# Substitutions in an antibody Fv against a clostridial biotin/lipoyl attachment protein

## Target and site

The target was the biotin/lipoyl attachment protein from *Clostridium*, possibly one domain of a longer chain. Proteins of this family carry a biotin or lipoyl cofactor on a lysine.

Target sequence: MKYMVTVNNKKYEVEVMDNSQKENLENEIKNTNEIKEPLKAPMPGTIIDIKVNIGDSVKRGDTLFILEAMKMESEIASPWDGIIKEIQVIKGASVDTNDILAVFE

The site combined strand residues (I50, K85, E86, I87, A93, S94, V95, V103) with loop residues (V52, N53, I54, Q88, V89, I90, K91, D96, D99, I100). It was therefore a largely greasy surface edged with charge: acidic at E86, D96 and D99, basic at K85 and K91.

The binder was an antibody Fv. HC marks its heavy chain and LC its light chain, each numbered sequentially; residues without a prefix belong to the target.

Starting design: VH: EVQLVESGGGLIQPGGSLRLSCVVSGFTVELALMSWIRQAPGKGLEWVSVIRSGDKTYYADSVKGRFTISRDSSQNTLYLQMNSLRAEDTAVYYCARVGGSSIAWGQGTLVTVSS VL: DIQMTQSPSPLSASVGDRVTITCQASQDISYDLNWYQQKPGKAPKLLIHDADKLQAGVPSRFSGSGSGTDFTFTISSLQPEDIATYYCQQYRGEPLTFGGGTKVEIK

In silico complex, binder last:
């Protein structure tokens, strides 16, 4: 799966290998009594940007959403390395604290 | 594979009620942002309703108080209960899953409201 | 609600022509605009997201541009299979709203 990533105003094409192509899923299965909790809004506000789509591979610390609260923008970072399974908001959505923003595989 | 299959459309008189169903596969209806979108004959698309986490809902002004979106995770099914139907509700109704900029659409089901 | 106004509608053109469709938002929506193609009896198909980003698998003759309130969709060389109705759709805010559509026909 290929993504376009911008770093220092330059675009790069990045290819992400699907775990189904290798038996790396077996290693993840060995660790898999862990259920990744959904990413939740830390405070009430408005989602003004969504930087991911369903199926994207993300790393812990990657910015996934921008939340506007009290006239300030906050980056909402992924708490996990993982694959985005669902996105629970659209741009412009009002959210409350603990509203789910994304679900991981 | 992602599939969305609508049913329950038909011909109804004004003031009547219908319930639309959308059976989904390839994902869990409870975990997705789900929507109904309609298209009147010869007209554009109108976003009717949304349901998302915590059963938070949105309704277009034209349907508020008359339509109810809901879901049943045990049957992996999205519903639209349509009450007090009017001629202007005549449309093809699409079930949709929204994931960022991507939308997965069903085939649509026709609702005709006519005397 | 954010109103989306499309023009022209309808549009007739010859195979090979450059086709341009415009969409105007009633308020600033930044780049939060999609373009869809809908053929008769089918659900809409997303062609372009974020105003100018082409969906995977969509032919390069399709393109989009613009930001703020004024957006343009272009087919650089119209093909017979491009007969469809095209819609813009904003996703800056709820409710999501669509333009009225532009039916593209071959002369």

Structures and binding outcomes alike were computed, not measured, so every conclusion about binding here is a prediction.

In the starting model, HC L33 lay against Q88 and V89, HC R52 reached the backbone of S94, and HC R97 paired with E86. HC K56 formed salt bridges with D96 and D99, and LC D32 formed one with K91.

## HC L33I and HC R52I

The first step combined L33I in CDR-H1 with R52I in CDR-H2, and the pair is expected to be a much weaker binder than the starting design, which was kept. L33 had packed against Q88 and V89, while the R52 side chain had hydrogen-bonded to the backbone of S94. With both changed, the prediction settled on no clear placement. Isoleucine cannot make the hydrogen bond that arginine made, which probably contributed, but the two effects were not separated.

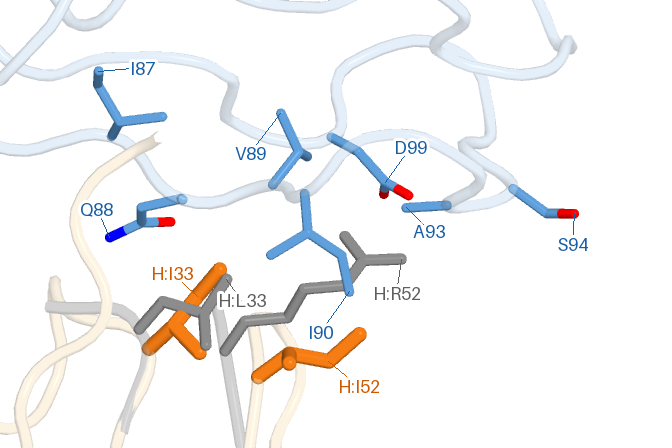
HC L33I and HC R52I near Q88, V89, I90 and S94, with the old side chains in gray, the new ones in orange and the target's residues in blue. Here and below, any dashes link polar atoms that lie close in one sampled model; only those that persist from model to model count as bonds in the text.

## HC A32E and LC D50S

This step paired A32E in CDR-H1 with D50S in CDR-L2. It is expected to hurt binding badly, and the starting design remained the best design so far. A32 had only brushed E86 and Q88, and LC D50 had no steady target contact. No dependable pose emerged for the variant. Placing a glutamate close to the acidic E86 would be expected to cause repulsion, a plausible but unisolated part of the loss.

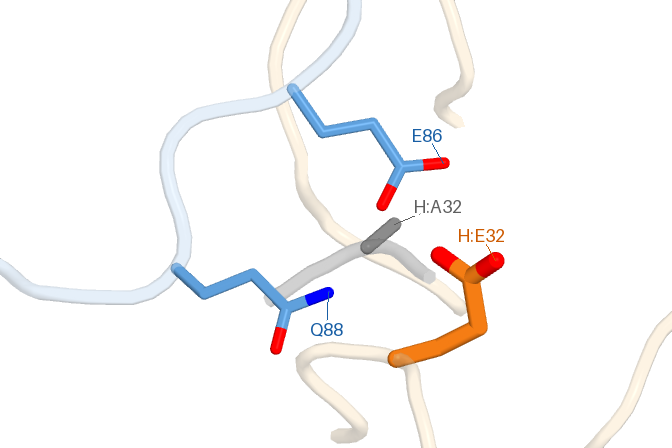
HC A32E beside target residues E86 and Q88.

## HC K56R and HC G99Y

Here K56R in CDR-H2 was joined by G99Y in CDR-H3; the result is expected to be a much weaker binder, and it was not carried forward. K56 had made salt bridges with D96 and D99, and G99 had sat lightly near N53, I54 and I87. The new complex could not be placed with confidence. Arginine keeps the positive charge of lysine, so the bulk of tyrosine in place of glycine is the likelier problem, though the pair leaves this open.

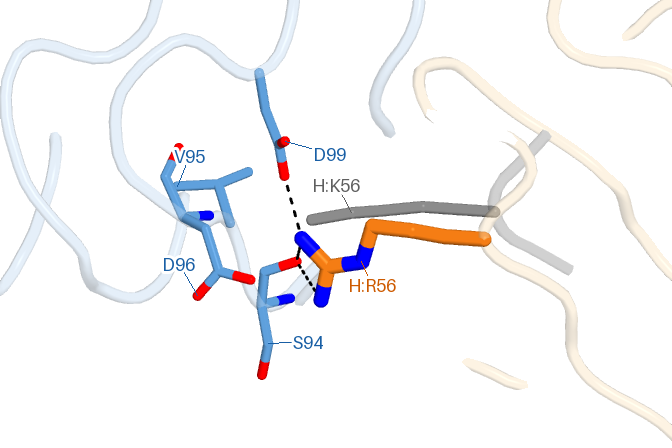
HC K56R near target residues D96 and D99.

## HC G100L

G100L, a single substitution in CDR-H3, is also expected to weaken binding greatly, so the starting design stayed in place. G100 had made only slight contact with V52, N53 and I87. With leucine there, the modelled complex lost its definite arrangement. The likely reason is that a bulky side chain with no polar group suited this spot beside N53 poorly.

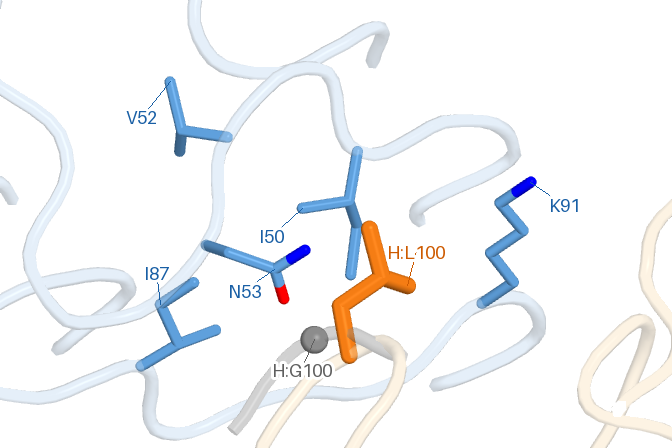
HC G100L near target residues I50, V52, N53 and I87.

## HC F27L

F27L, in CDR-H1, is expected to be a stronger binder than the starting design and became the best design so far. Both the old phenylalanine and the new leucine made only marginal contact with E86. Elsewhere, HC S53 lost its packing against Q88. The contacts therefore do not explain the predicted gain.

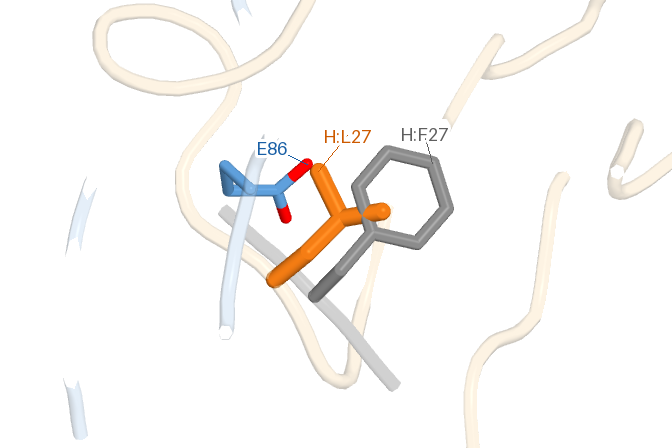
HC F27L near target residue E86.

## HC L33W and HC R52G

Built on the F27L design, this step put tryptophan at position 33 and glycine at position 52. The pair is expected to be a much weaker binder, and the F27L design was retained. L33 had packed on Q88 and V89, and the R52 side chain had bonded to the backbone of S94; the variant gave no trustworthy pose. Glycine has no side chain with which to replace the arginine's hydrogen bond, and tryptophan is much larger than leucine. Either change could have contributed.

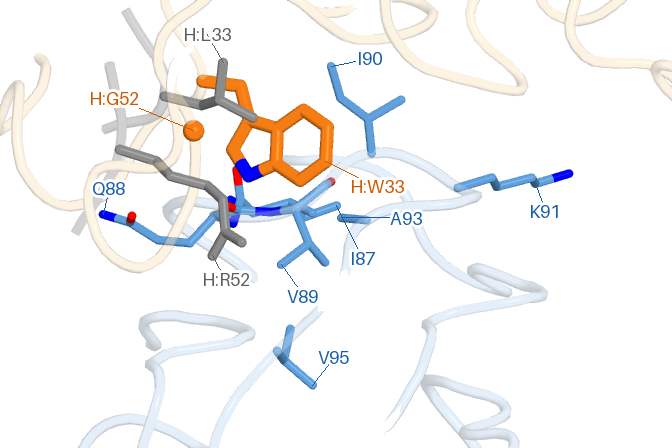
HC L33W and HC R52G laid onto the earlier design's pose, near Q88, V89 and I90.

## HC L33D and HC G99N

L33D and G99N together are expected to hurt binding severely, leaving the best design so far unchanged. The binder moved to a different pose. Instead of leucine packing on Q88 and V89, D33 formed a salt bridge with R60, while N99 lay loosely near R60 and G61 rather than N53, I54 and I87. Attraction between the new negative charge and the basic R60 may have favored the shift, although G99N could also have played a part.

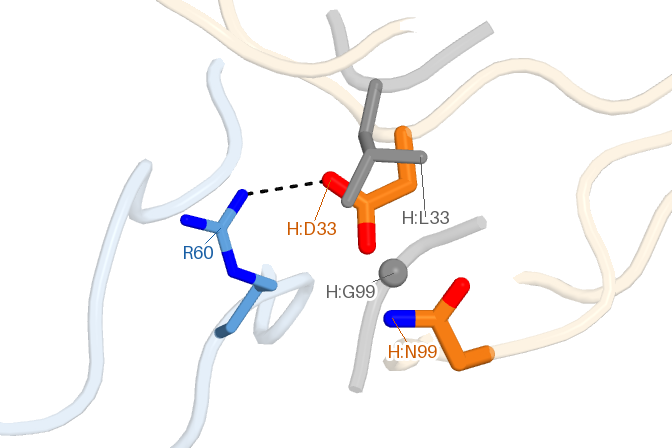
HC L33D and HC G99N near target residue R60, with the old binder laid onto the new pose.

## LC D32E and LC G93Y

This step moved to the light chain, with D32E in CDR-L1 and G93Y in CDR-L3. It is expected to be a much weaker binder, so neither substitution was kept. E32 preserved both the packing and the salt bridge that D32 had made with K91. Y93 touched K91 only lightly, as G93 had, but no longer approached I90. These small differences do not account for so large a predicted loss.

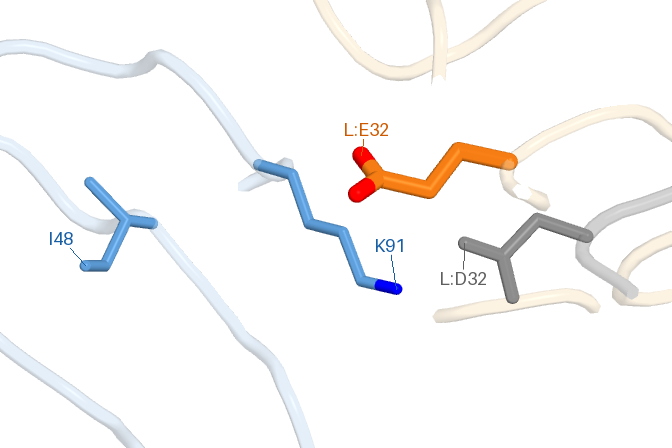
LC D32E near target residues I48 and K91.

## LC Y91H and LC R92N

Two neighboring CDR-L3 residues changed here, Y91H and R92N. Together they are expected to help, and both were carried forward with F27L. Position 91 made slight contact with K91 before and after. Position 92 changed more in character: R92 had placed a positive charge close to the positive K91, whereas N92 was neutral. Relief of that repulsion is a reasonable inference, but the share owed to Y91H is unknown. HC R97 also gained packing against E86.

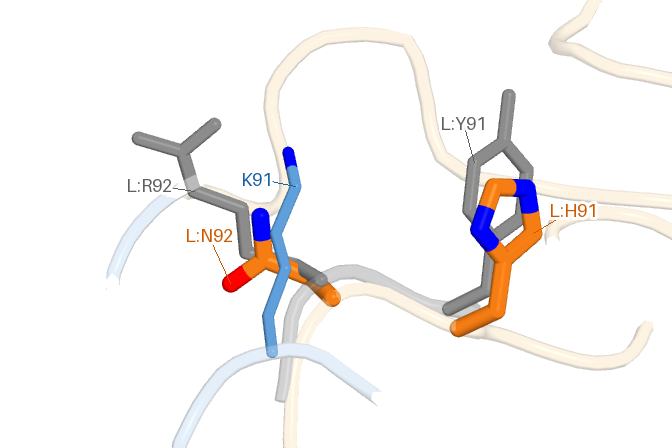
LC Y91H and LC R92N near target residue K91.

## LC G93E

G93E alone is expected to be a weaker binder than the best design so far, and it was set aside. Both glycine and glutamate made only light contact with I90 and K91. An acidic residue near K91 might look favorable, yet no salt bridge appeared, and the contacts give no clear reason for the decline.

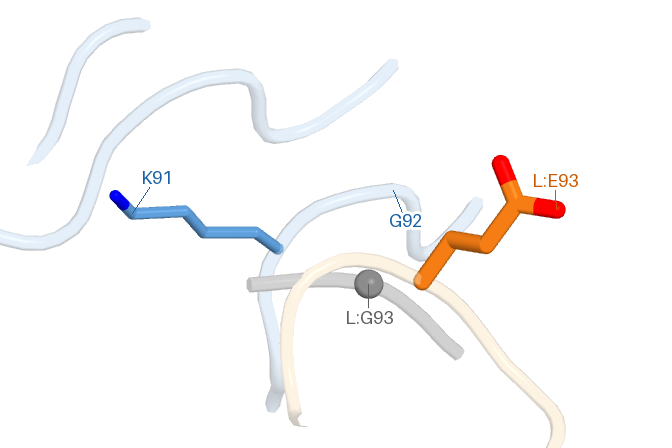
LC G93E near target residues K91 and G92.

## HC K56H and HC G100N

K56H in CDR-H2 and G100N in CDR-H3 are jointly expected to make a stronger binder; both were kept, giving a new best design so far. At position 56, lysine's salt bridges with D96 and D99 gave way to a single hydrogen bond from histidine to D99. At position 100, glycine had barely met N53 and I87, while N100 packed on I50 and its side chain hydrogen-bonded to N53 and to the backbone of V52. The new polar contacts at position 100 plausibly outweighed the lost salt bridges, although the pair does not prove it.

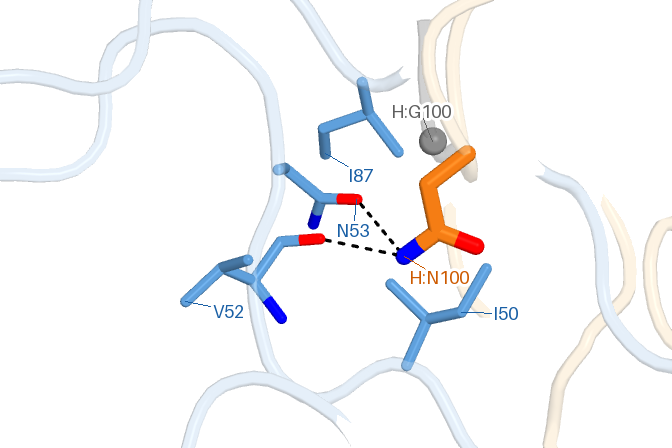
HC G100N near target residues I50, V52, N53 and I87.

## LC H91W and LC E94W

Two tryptophans in CDR-L3, H91W and E94W, are expected to weaken binding greatly, and the best design so far stood. W91 still touched K91 only lightly. E94 had shared a backbone-to-backbone hydrogen bond with K91; W94 packed on I90 instead. HC R52 gained a salt bridge with D99, but HC E30 lost its backbone bond to Q88, HC H56 its bond to D99, and HC R97 its packing on E86. The bulk of the tryptophans may have disturbed the fit, with their separate effects unresolved.

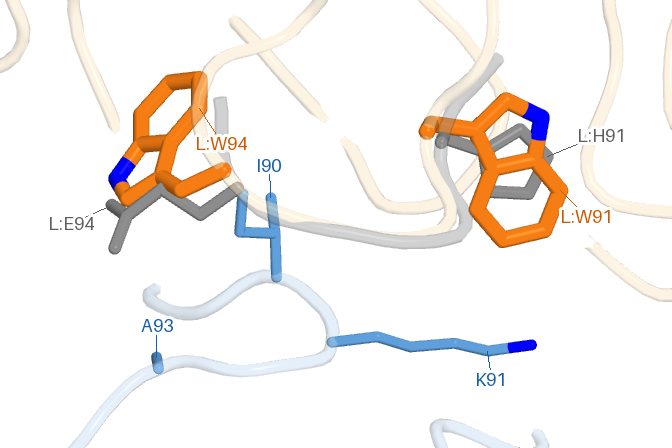
LC H91W and LC E94W near target residues I90, K91 and A93.

## HC R97G and LC E94D

R97G in CDR-H3 was combined with E94D in CDR-L3, and the pair is expected to be a much weaker binder; it was dropped. R97 had packed on I54 and E86 and formed a salt bridge with E86, while E94 had held K91 through its backbone. The model no longer defined how the variant would sit. Glycine cannot supply arginine's charge or reach, a likely contributor, but E94D was not tested alone.

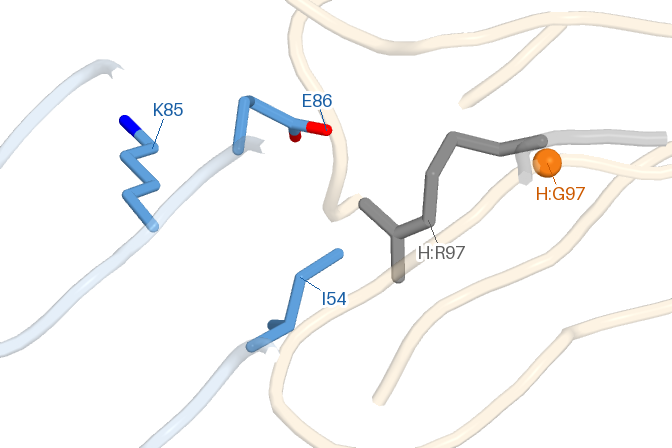
HC R97G laid onto the earlier design's pose, near I54, K85 and E86.

## HC N100D

N100D, made alone, is expected to be a weaker binder than the best design so far and was not adopted. D100 kept the packing on I50 but lost the side-chain hydrogen bonds to N53 and the backbone of V52. HC S101 also lost its backbone bond to N53, while HC S53 gained packing on D99. The inference is that a neutral amide suits this spot better than a negative charge.

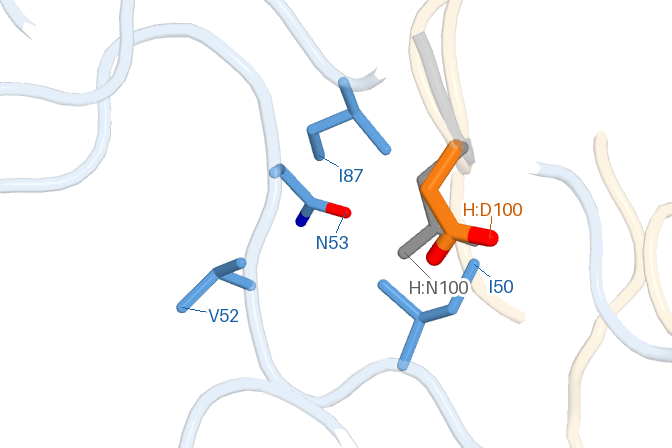
HC N100D near target residues I50, V52, N53 and I87.

## LC E94R

E94R, also a single substitution, is expected to hurt, and the previous best was retained. Its backbone bond with K91 disappeared, and R94 packed on I90. HC A32 gained a backbone bond to Q88, and HC R52 gained packing on Q88 and a salt bridge with D99, but HC S53 lost its side-chain bond to the backbone of I100. Bringing a positive charge into the neighborhood of K91 probably counted against it.

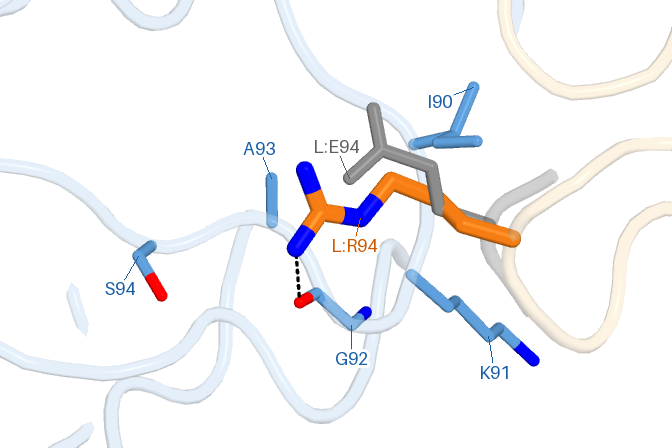
LC E94R near target residues I90, K91 and S94.

## Final design

The best design overall carried HC F27L, K56H and G100N with LC Y91H and R92N. It is expected to be a far stronger binder than the starting design.

Final design: VH: EVQLVESGGGLIQPGGSLRLSCVVSGLTVELALMSWIRQAPGKGLEWVSVIRSGDHTYYADSVKGRFTISRDSSQNTLYLQMNSLRAEDTAVYYCARVGNSSIAWGQGTLVTVSS VL: DIQMTQSPSPLSASVGDRVTITCQASQDISYDLNWYQQKPGKAPKLLIHDADKLQAGVPSRFSGSGSGTDFTFTISSLQPEDIATYYCQQHNGEPLTFGGGTKVEIK

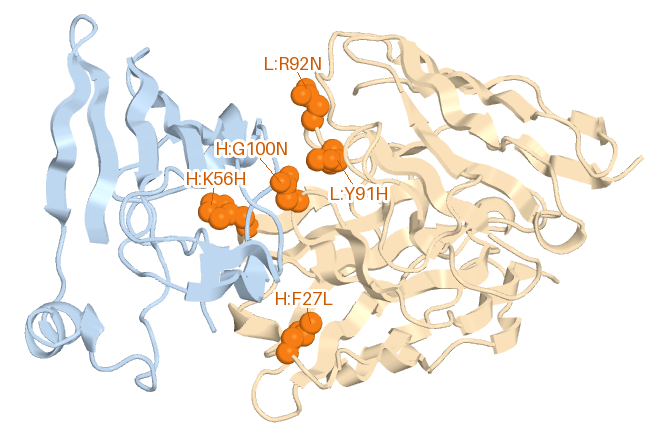
The whole final complex, with the target in pale blue, the binder in pale orange and the side chains that differ from the start as orange spheres.

## What this target wants from a binder

The predictions favor a greasy center ringed by matched polar contacts. HC L33 packs on Q88, V89 and I90; isoleucine, tryptophan and aspartate there all appeared in much weaker designs, though always with a second change. HC R52, bonded to the backbone of S94, and HC R97, paired with E86, are best kept as long, basic side chains, with the same caution about paired tests.

Near N53, HC position 100 favors asparagine. Leucine and aspartate each fared worse when tested alone, which argues for a neutral side chain able to hydrogen-bond. HC S101 also bonds to N53. At HC position 56, histidine is compatible with D99, but its own benefit is unproven.

Around K91, the predictions favor keeping LC D32 and LC E94 and avoiding added positive charge. Acidity alone is not enough, as LC G93E showed. Bulk at HC G99 and acid at HC A32 are also best avoided, provisionally, since neither was tested alone.